# Antibody variants against primosomal replication protein N

Target, primosomal replication protein N: MNQRNHFLVEGHLLITDTVRHTPAGIAMIEGWIIHQSEQGEAGLQRKIDCEMPFVALGEICEKLLKTPSKQNIKCKGFLAARSSKYRQSMVLHITAFEYLN

Starting antibody Fv, with heavy (H:) and light (L:) chains each numbered sequentially: VH: DVQLQESGPSLVKPSQTLSLTCSVTGDSITNGSWSWIRKFPGNRLEYMGYVYYDGDTEYNPSLKSRISITRDTSKNQYYLDLNSVTTEDTATYYCANGIGRYWGQGTLVTVSA VL: DIVLTQSPATLSVTPGNSVSLSCRASQSVYQLFHWYQQKSHESPRLLIKYADTLESGIPSRFSGSGSGTDFTLSINSVETEDFGMYFCQQFLLAPSTFGGGTKLEIK

Predicted starting complex, target first:
Amino acid sequence: MNQRNHFLVEGHLLITDTVRHTPAGIAMIEGWIIHQSEQGEAGLQRKIDCEMPFVALGEICEKLLKTPSKQNIKCKGFLAARSSKYRQSMVLHITAFEYLN
Amino acid sequence: DVQLQESGPSLVKPSQTLSLTCSVTGDSITNGSWSWIRKFPGNRLEYMGYVYYDGDTEYNPSLKSRISITRDTSKNQYYLDLNSVTTEDTATYYCANGIGRYWGQGTLVTVSA
Amino acid sequence: DIVLTQSPATLSVTPGNSVSLSCRASQSVYQLFHWYQQKSHESPRLLIKYADTLESGIPSRFSGSGSGTDFTLSINSVETEDFGMYFCQQFLLAPSTFGGGTKLEIK
């Protein structure tokens, strides 16, 4: 049985300048999604202003690296732990994105 | 403005360890990544490795048994150690930031008996 | 390792003429690829990032094109300050590798 793990978030990216590589040698980039929204929760409107860590692997890296600064994008992917050692430290794996206006 | 400068000996004897320092000003070495590249006689460039903002390293496999890149964040410096050098390690050594926008001036290291 | 083959090894040009430099990768690197210039007694200078994006502060006579395995650096109307070495770099797969360089010299 495979549990669902789908995330959708909008924002713009702060990407580190360096392409890293996994142990298998696959290109990997990382950074933060800069997110601002207003959300209803428990009868209250709450301003959300946060920086969400992300990684992206493989071919999608070139497209993300060429994204203009401050370009608002819609990111799709899944959440995973940063490592087996730090299982409570989450990072978004971006698997697809599109520009927003 | 970001500046990098290499320092260390210009002459090293075979079988010794080549040790270089890169001093960084204008940015913290805990931002981004920081690399060592060398240029051999004949204009061949070789990417040696780098240290990431979190302290992890990635090395060229051809050097992995001999290379160590370390840093001292309090001095804003990072270091290259290359063990067991031979005359084939004679090159100009550069430090650079991850994207390669900022480079040191380079330092020629000659390995000779 | 991904091998980058630059051609020609030397390119002689009269200032004012336009030139193109080639870099071919042994396998696709998509656009995870940079171009550098290195003049005599200077450090390398980033010219074109991600195959086709001009680095800030680089004159607009420089441009890059290509994706996958075949890449081109173009210099429109070469100026005397452009003579020197040009290197390509891939960073799709570790270790990152450079081409052997193209020397641009005055004809």

All structures and binding effects described here came from computation, not from measurement.

## Trial 1: H:Tyr52Trp

H:Tyr52Trp was predicted to weaken binding. In CDR-H2 of the starting design, the parent for this trial, the tyrosine packed against the target's Thr18 and Arg20. Tryptophan offered a larger ring, but the variant had no reliable pose to show how it sat.

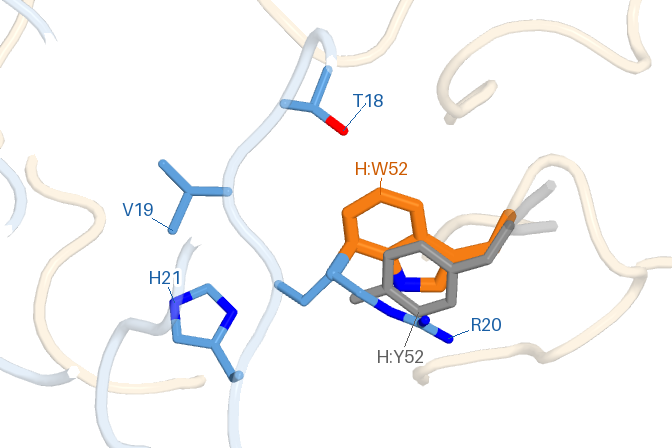
H:Tyr52Trp near Thr18, Val19, Arg20 and His21, with the old side chain gray, the new one orange and target residues blue. Dashes in these pictures mark polar contacts in a single prediction; some don't hold up in repeat predictions, and the text doesn't count them.

## Trial 2: L:Gln31Ser

The L:Gln31Ser variant was expected to be a weaker binder. This CDR-L1 glutamine lay against a target helix, hydrogen-bonding to Lys66 and, through its backbone, to Glu62. The variant could not be placed confidently, but serine was probably too short to span both residues.

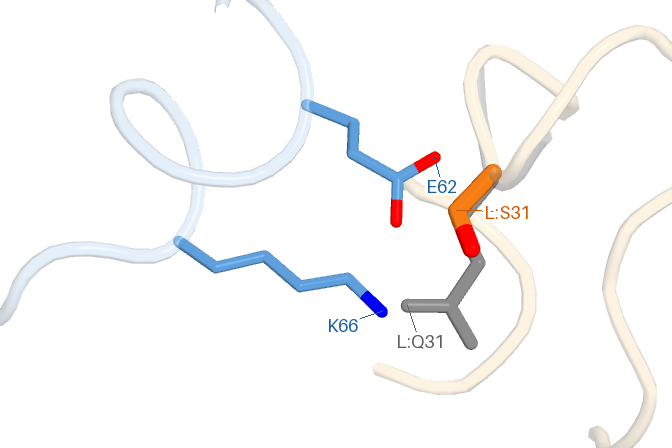
L:Gln31Ser beside target Glu62 and Lys66.

## Trial 3: L:Asp52Gln

L:Asp52Gln was computed to be unfavorable. The CDR-L2 aspartate formed a salt bridge with target Lys66, which neutral glutamine cannot reproduce. That loss was a plausible cause, although no dependable pose emerged.

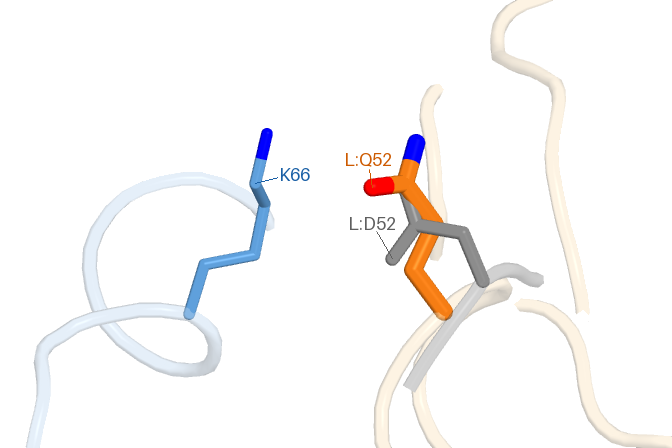
L:Asp52Gln beside target Lys66.

## Trial 4: H:Tyr52Glu

Weaker binding was predicted for H:Tyr52Glu, and its placement was uncertain. Glutamate could in principle pair with target Arg20, but H:Asp54 and H:Asp56 already did so. A third acid probably added little in exchange for the ring that had covered Thr18 and Arg20.

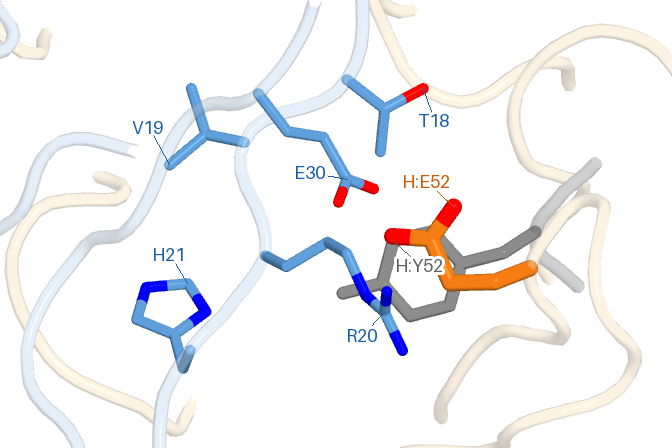
H:Tyr52Glu near target Thr18, Val19, Arg20, His21 and Glu30.

## Trial 5: H:Tyr52Trp/H:Glu58Gln/L:Leu92Arg

Together, H:Tyr52Trp/H:Glu58Gln/L:Leu92Arg were predicted to strengthen binding, and this variant became the parent. H:Trp52 packed against target Val19 as well as Thr18 and Arg20. H:Gln58, in CDR-H2, still touched His21 but traded the glutamate's hydrogen bonds with that residue for one to the Thr22 backbone. In CDR-L3, where leucine had only grazed the target, L:Arg92 made a backbone-to-backbone hydrogen bond with Ala27.

Nearby, H:Tyr50 gained hydrogen bonds to His21 and L:Leu93 met Gly25, while H:Ser33 lost its hold on Thr18. No single change could take the credit. Since tryptophan alone had been unfavorable, its value apparently depended on the accompanying changes.

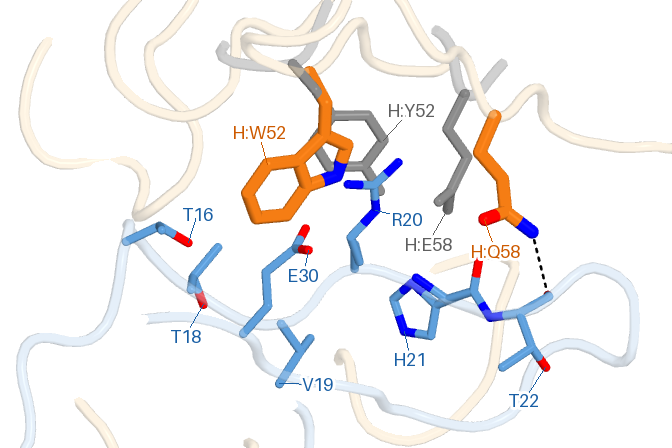
H:Tyr52Trp and H:Glu58Gln with target Thr16, Thr18 through Thr22, and Glu30.

## Trial 6: L:Tyr30Leu

L:Tyr30Leu was computed to be favorable and was carried forward. Like the tyrosine, this CDR-L1 leucine packed against Glu59 and Glu62 on the target helix, so an aromatic ring seemed unnecessary there. L:Leu93 lost its contact with Gly25, and the contacts did not explain the gain.

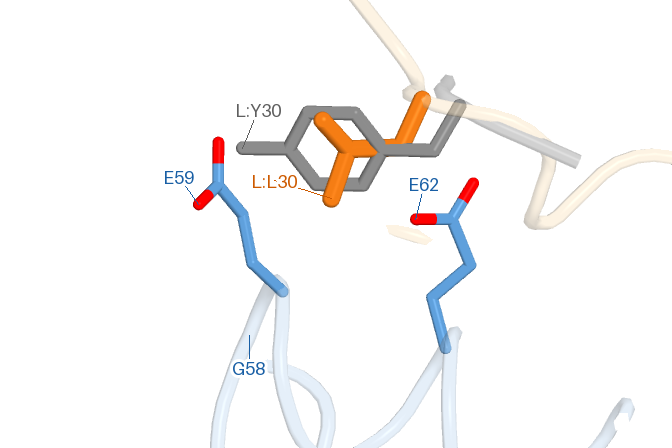
L:Tyr30Leu near target Gly58, Glu59 and Glu62.

## Trial 7: H:Tyr53Trp/L:Leu32Asn/L:Tyr50Phe

The combination H:Tyr53Trp/L:Leu32Asn/L:Tyr50Phe was expected to be a much weaker binder. In the parent, H:Tyr53 of CDR-H2 hydrogen-bonded to target Glu30, L:Leu32 of CDR-L1 packed against Glu62, and L:Tyr50 of CDR-L2 rested on Leu65 and Lys66. The changes removed both tyrosine hydroxyls and made the leucine site polar. Without a reliable pose, their effects could not be separated.

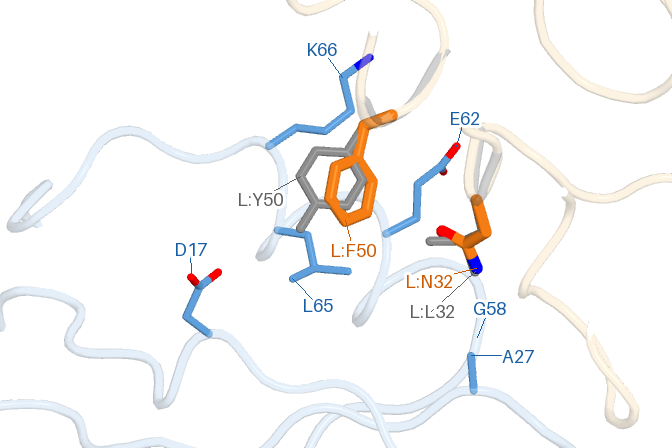
L:Tyr50Phe and L:Leu32Asn laid onto the parent's pose, near target Asp17, Ala27, Gly58, Glu62, Leu65 and Lys66.

## Trial 8: H:Tyr53Met

H:Tyr53Met was predicted to strengthen binding greatly, giving a new parent. Methionine gave up the hydrogen bond to target Glu30 and packed against Thr16 instead. Its neighbor H:Trp52 gained packing against Thr16 and Glu30, and H:Ile99 of CDR-H3 touched Asp17. The slimmer, flexible side chain may have let the tryptophan settle against these strands, outweighing the lost bond.

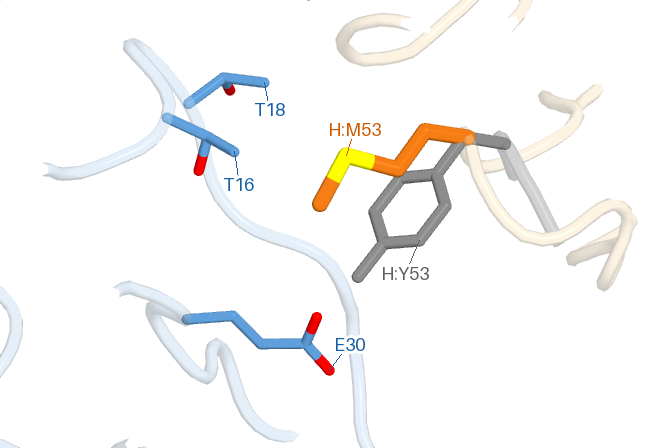
H:Tyr53Met near target Thr16, Thr18 and Glu30.

## Trial 9: L:Gln31His/L:Tyr50Met/L:Ala94Tyr

L:Gln31His/L:Tyr50Met/L:Ala94Tyr was computed to be strongly unfavorable. L:His31 added a hydrogen bond to target Glu62 but only packed against Lys66, where glutamine had hydrogen-bonded. L:Met50 touched Glu62, Leu65 and Lys66 but lacked the bond that tyrosine now made to the Asp17 backbone. In CDR-L3, L:Tyr94 kept contact with His21 but lost alanine's packing and backbone bond with Gly25.

The heavy chain also lost contacts, including those of H:Trp52 with Thr16 and Thr18. This suggested a shift across the interface, though no one change could be blamed.

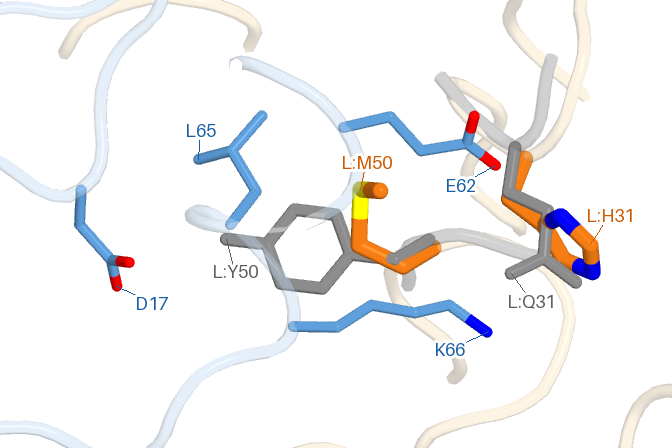
L:Gln31His and L:Tyr50Met with target Asp17, Glu62, Leu65 and Lys66.

## Trial 10: H:Trp52His

A large loss of binding was predicted for H:Trp52His. The parent's tryptophan covered target Thr16, Thr18, Val19, Arg20 and Glu30 and hydrogen-bonded to Glu30. Histidine bonded to both Arg20 and Glu30 but packed only against Arg20, and H:Met53 lost Thr16. In this parent, polar contacts apparently could not replace the broad ring surface.

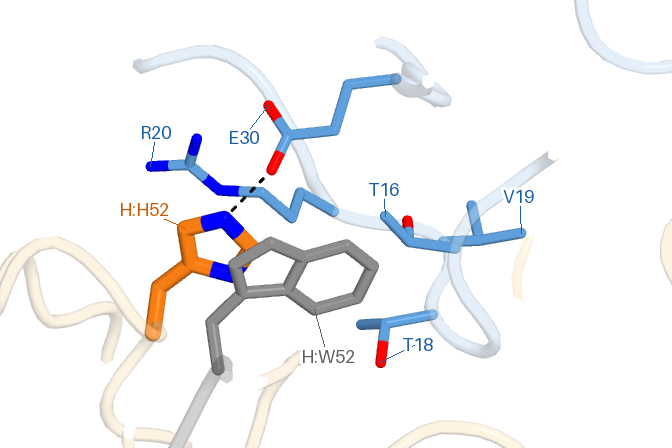
H:Trp52His among target Thr16, Thr18, Val19, Arg20 and Glu30.

## Trial 11: H:Trp52Val

H:Trp52Val was expected to make a far weaker binder. Valine reached only target Arg20 and could not hydrogen-bond to Glu30. L:Leu30 also lost its contact with Glu62, and L:Tyr50 its bond to Asp17. Taken with the histidine result, this suggested that the site needed size as well as hydrophobic character.

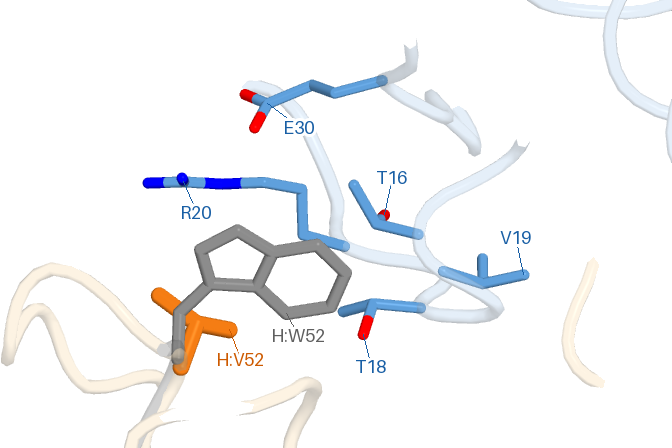
H:Trp52Val among target Thr16, Thr18, Val19, Arg20 and Glu30.

## Trial 12: L:Tyr50Ala

L:Tyr50Ala was predicted to weaken binding sharply. The tyrosine linked two parts of the target, packing against helical Leu65 and Lys66 while hydrogen-bonding to the backbone of loop residue Asp17. No confident model was obtained, but a methyl group was unlikely to fill either role.

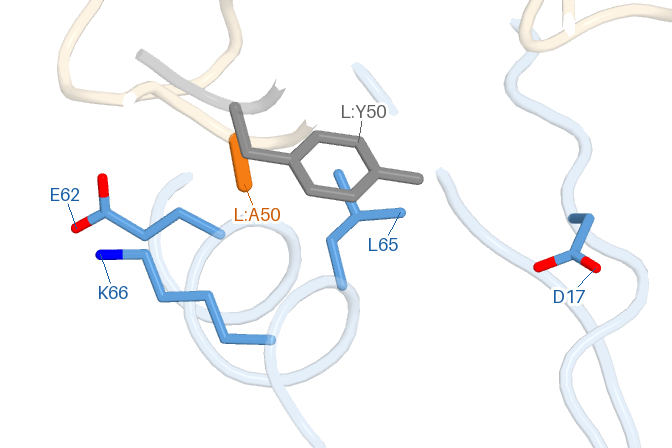
L:Tyr50Ala near target Asp17, Glu62, Leu65 and Lys66.

## Trial 13: H:Gly98Asn

The computed effect of H:Gly98Asn was unfavorable. The CDR-H3 glycine only brushed target Thr18, and asparagine merely grazed Thr18 and Val19. These contacts did not account for the result, though the loop may have needed glycine's backbone freedom.

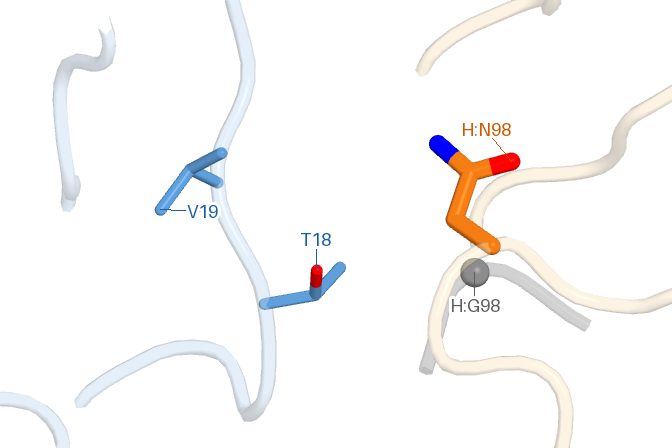
H:Gly98Asn near target Thr18 and Val19.

## Trial 14: H:Tyr50Gly/H:Asp54Ser/H:Asp56Ser

Binding was predicted to weaken greatly with H:Tyr50Gly/H:Asp54Ser/H:Asp56Ser. All three CDR-H2 residues had engaged target Arg20, the tyrosine by packing and the aspartates by salt bridges, and the tyrosine also hydrogen-bonded to His21. The variant had no trustworthy pose. Removing the ring and both charges probably dismantled the site around Arg20, but their individual costs remained unknown.

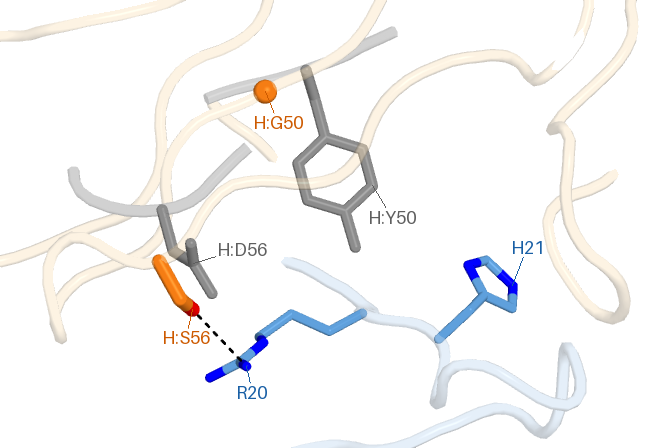
H:Tyr50Gly and H:Asp56Ser near target Arg20 and His21.

## Trial 15: H:Ser33Met

The H:Ser33Met design was expected to be a weaker binder. In CDR-H1, the parent's serine scarcely touched target Thr18, whereas methionine packed against Thr18 and Arg20. H:Gln58 and L:Tyr50 also gained contacts, but H:Trp52 lost Thr16 and Val19, and H:Tyr50 lost a hydrogen bond to His21. The added bulk may have displaced more useful neighbors.

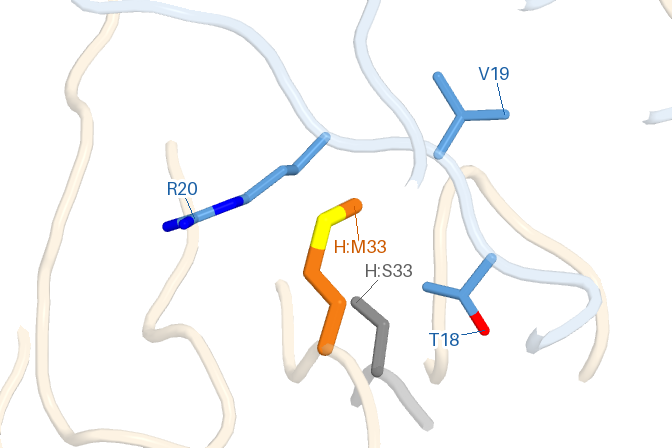
H:Ser33Met near target Thr18, Val19 and Arg20.

## Trial 16: L:Leu32Lys/L:Tyr50Arg/L:Ala94Arg

L:Leu32Lys/L:Tyr50Arg/L:Ala94Arg was computed to be highly unfavorable. Long, positive side chains replaced the leucine against target Glu62, the tyrosine against Leu65 and Lys66, and the alanine against His21 and Gly25. Lysine might have paired with Glu62, but repulsion from Lys66 or crowding near Gly25 could have outweighed that. The pose was too uncertain to tell.

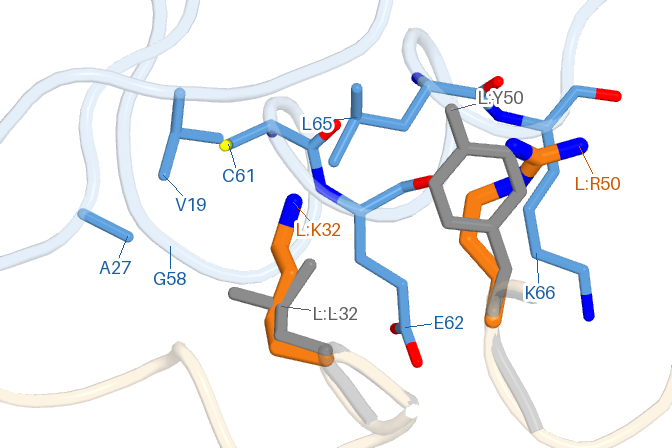
L:Tyr50Arg and L:Leu32Lys laid onto the parent's pose, near target Val19, Ala27, Gly58, Cys61, Glu62, Leu65 and Lys66.

## Trial 17: H:Asp54Gln/L:Arg92Pro/L:Ala94Gly

H:Asp54Gln/L:Arg92Pro/L:Ala94Gly was predicted to weaken binding substantially. Glutamine removed a charge paired with target Arg20. Proline, which constrains the backbone and lacks an amide hydrogen, replaced the residue bonded to Ala27, and glycine removed the methyl group beside His21 and Gly25. Any of these could have contributed, and the variant could not be positioned reliably.

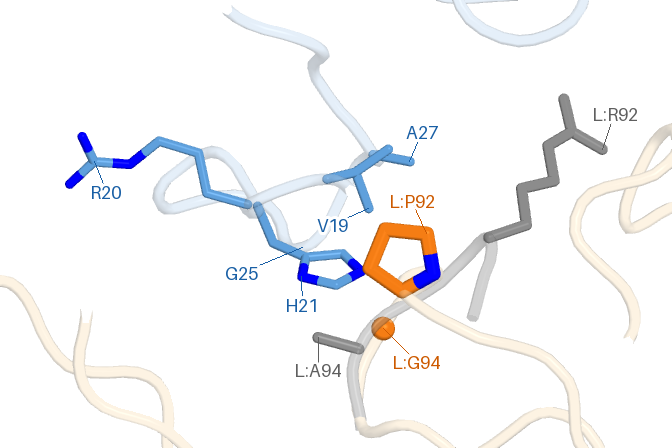
L:Arg92Pro and L:Ala94Gly laid onto the parent's pose, near target Val19, Arg20, His21, Gly25 and Ala27.

## The final design

The best design came from trial 8 and carried H:Tyr52Trp/H:Tyr53Met/H:Glu58Gln/L:Tyr30Leu/L:Leu92Arg. It was expected to be a much stronger binder than the starting antibody, and its interface was modelled with moderate confidence.

Final sequence: VH: DVQLQESGPSLVKPSQTLSLTCSVTGDSITNGSWSWIRKFPGNRLEYMGYVWMDGDTQYNPSLKSRISITRDTSKNQYYLDLNSVTTEDTATYYCANGIGRYWGQGTLVTVSA VL: DIVLTQSPATLSVTPGNSVSLSCRASQSVLQLFHWYQQKSHESPRLLIKYADTLESGIPSRFSGSGSGTDFTLSINSVETEDFGMYFCQQFRLAPSTFGGGTKLEIK

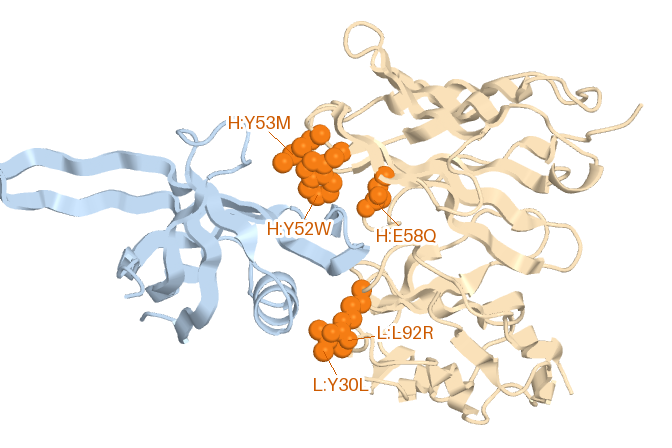
The final complex, with the target pale blue, the binder pale orange and side chains that differ from the start as orange spheres.

## What the predictions favored against this target

On the target's Thr16 to His21 stretch and neighboring Glu30, the predictions favored broad packing from CDR-H2. H:Trp52 supplied it best alongside flexible H:Met53, although tryptophan had not helped as a lone change to the starting design. H:Asp54 and H:Asp56 paired with Arg20, and H:Tyr50 bonded to His21, but these three were altered only in combinations. In the final model, H:Ile99 and H:Arg101 met Asp17 through packing and a salt bridge.

At the target helix, the preferred arrangement placed L:Leu30 against Glu59 and Glu62, L:Leu32 against Glu62, and a long hydrogen-bonding residue, L:Gln31, across Glu62 and Lys66. Acidic L:Asp52 paired with Lys66, while the ring and hydroxyl of L:Tyr50 connected the helix to Asp17. CDR-L3 made backbone hydrogen bonds from L:Phe91 to His21, L:Arg92 to Ala27 and L:Ala94 to Gly25, so its shape probably mattered.

The predictions argued against shrinking H:Trp52, L:Gln31 or L:Tyr50, neutralizing L:Asp52, or enlarging H:Ser33 or H:Gly98. Combinations that stripped the partners of Arg20, loaded the light-chain contacts with positive charge or replaced L:Ala94 were also disfavored.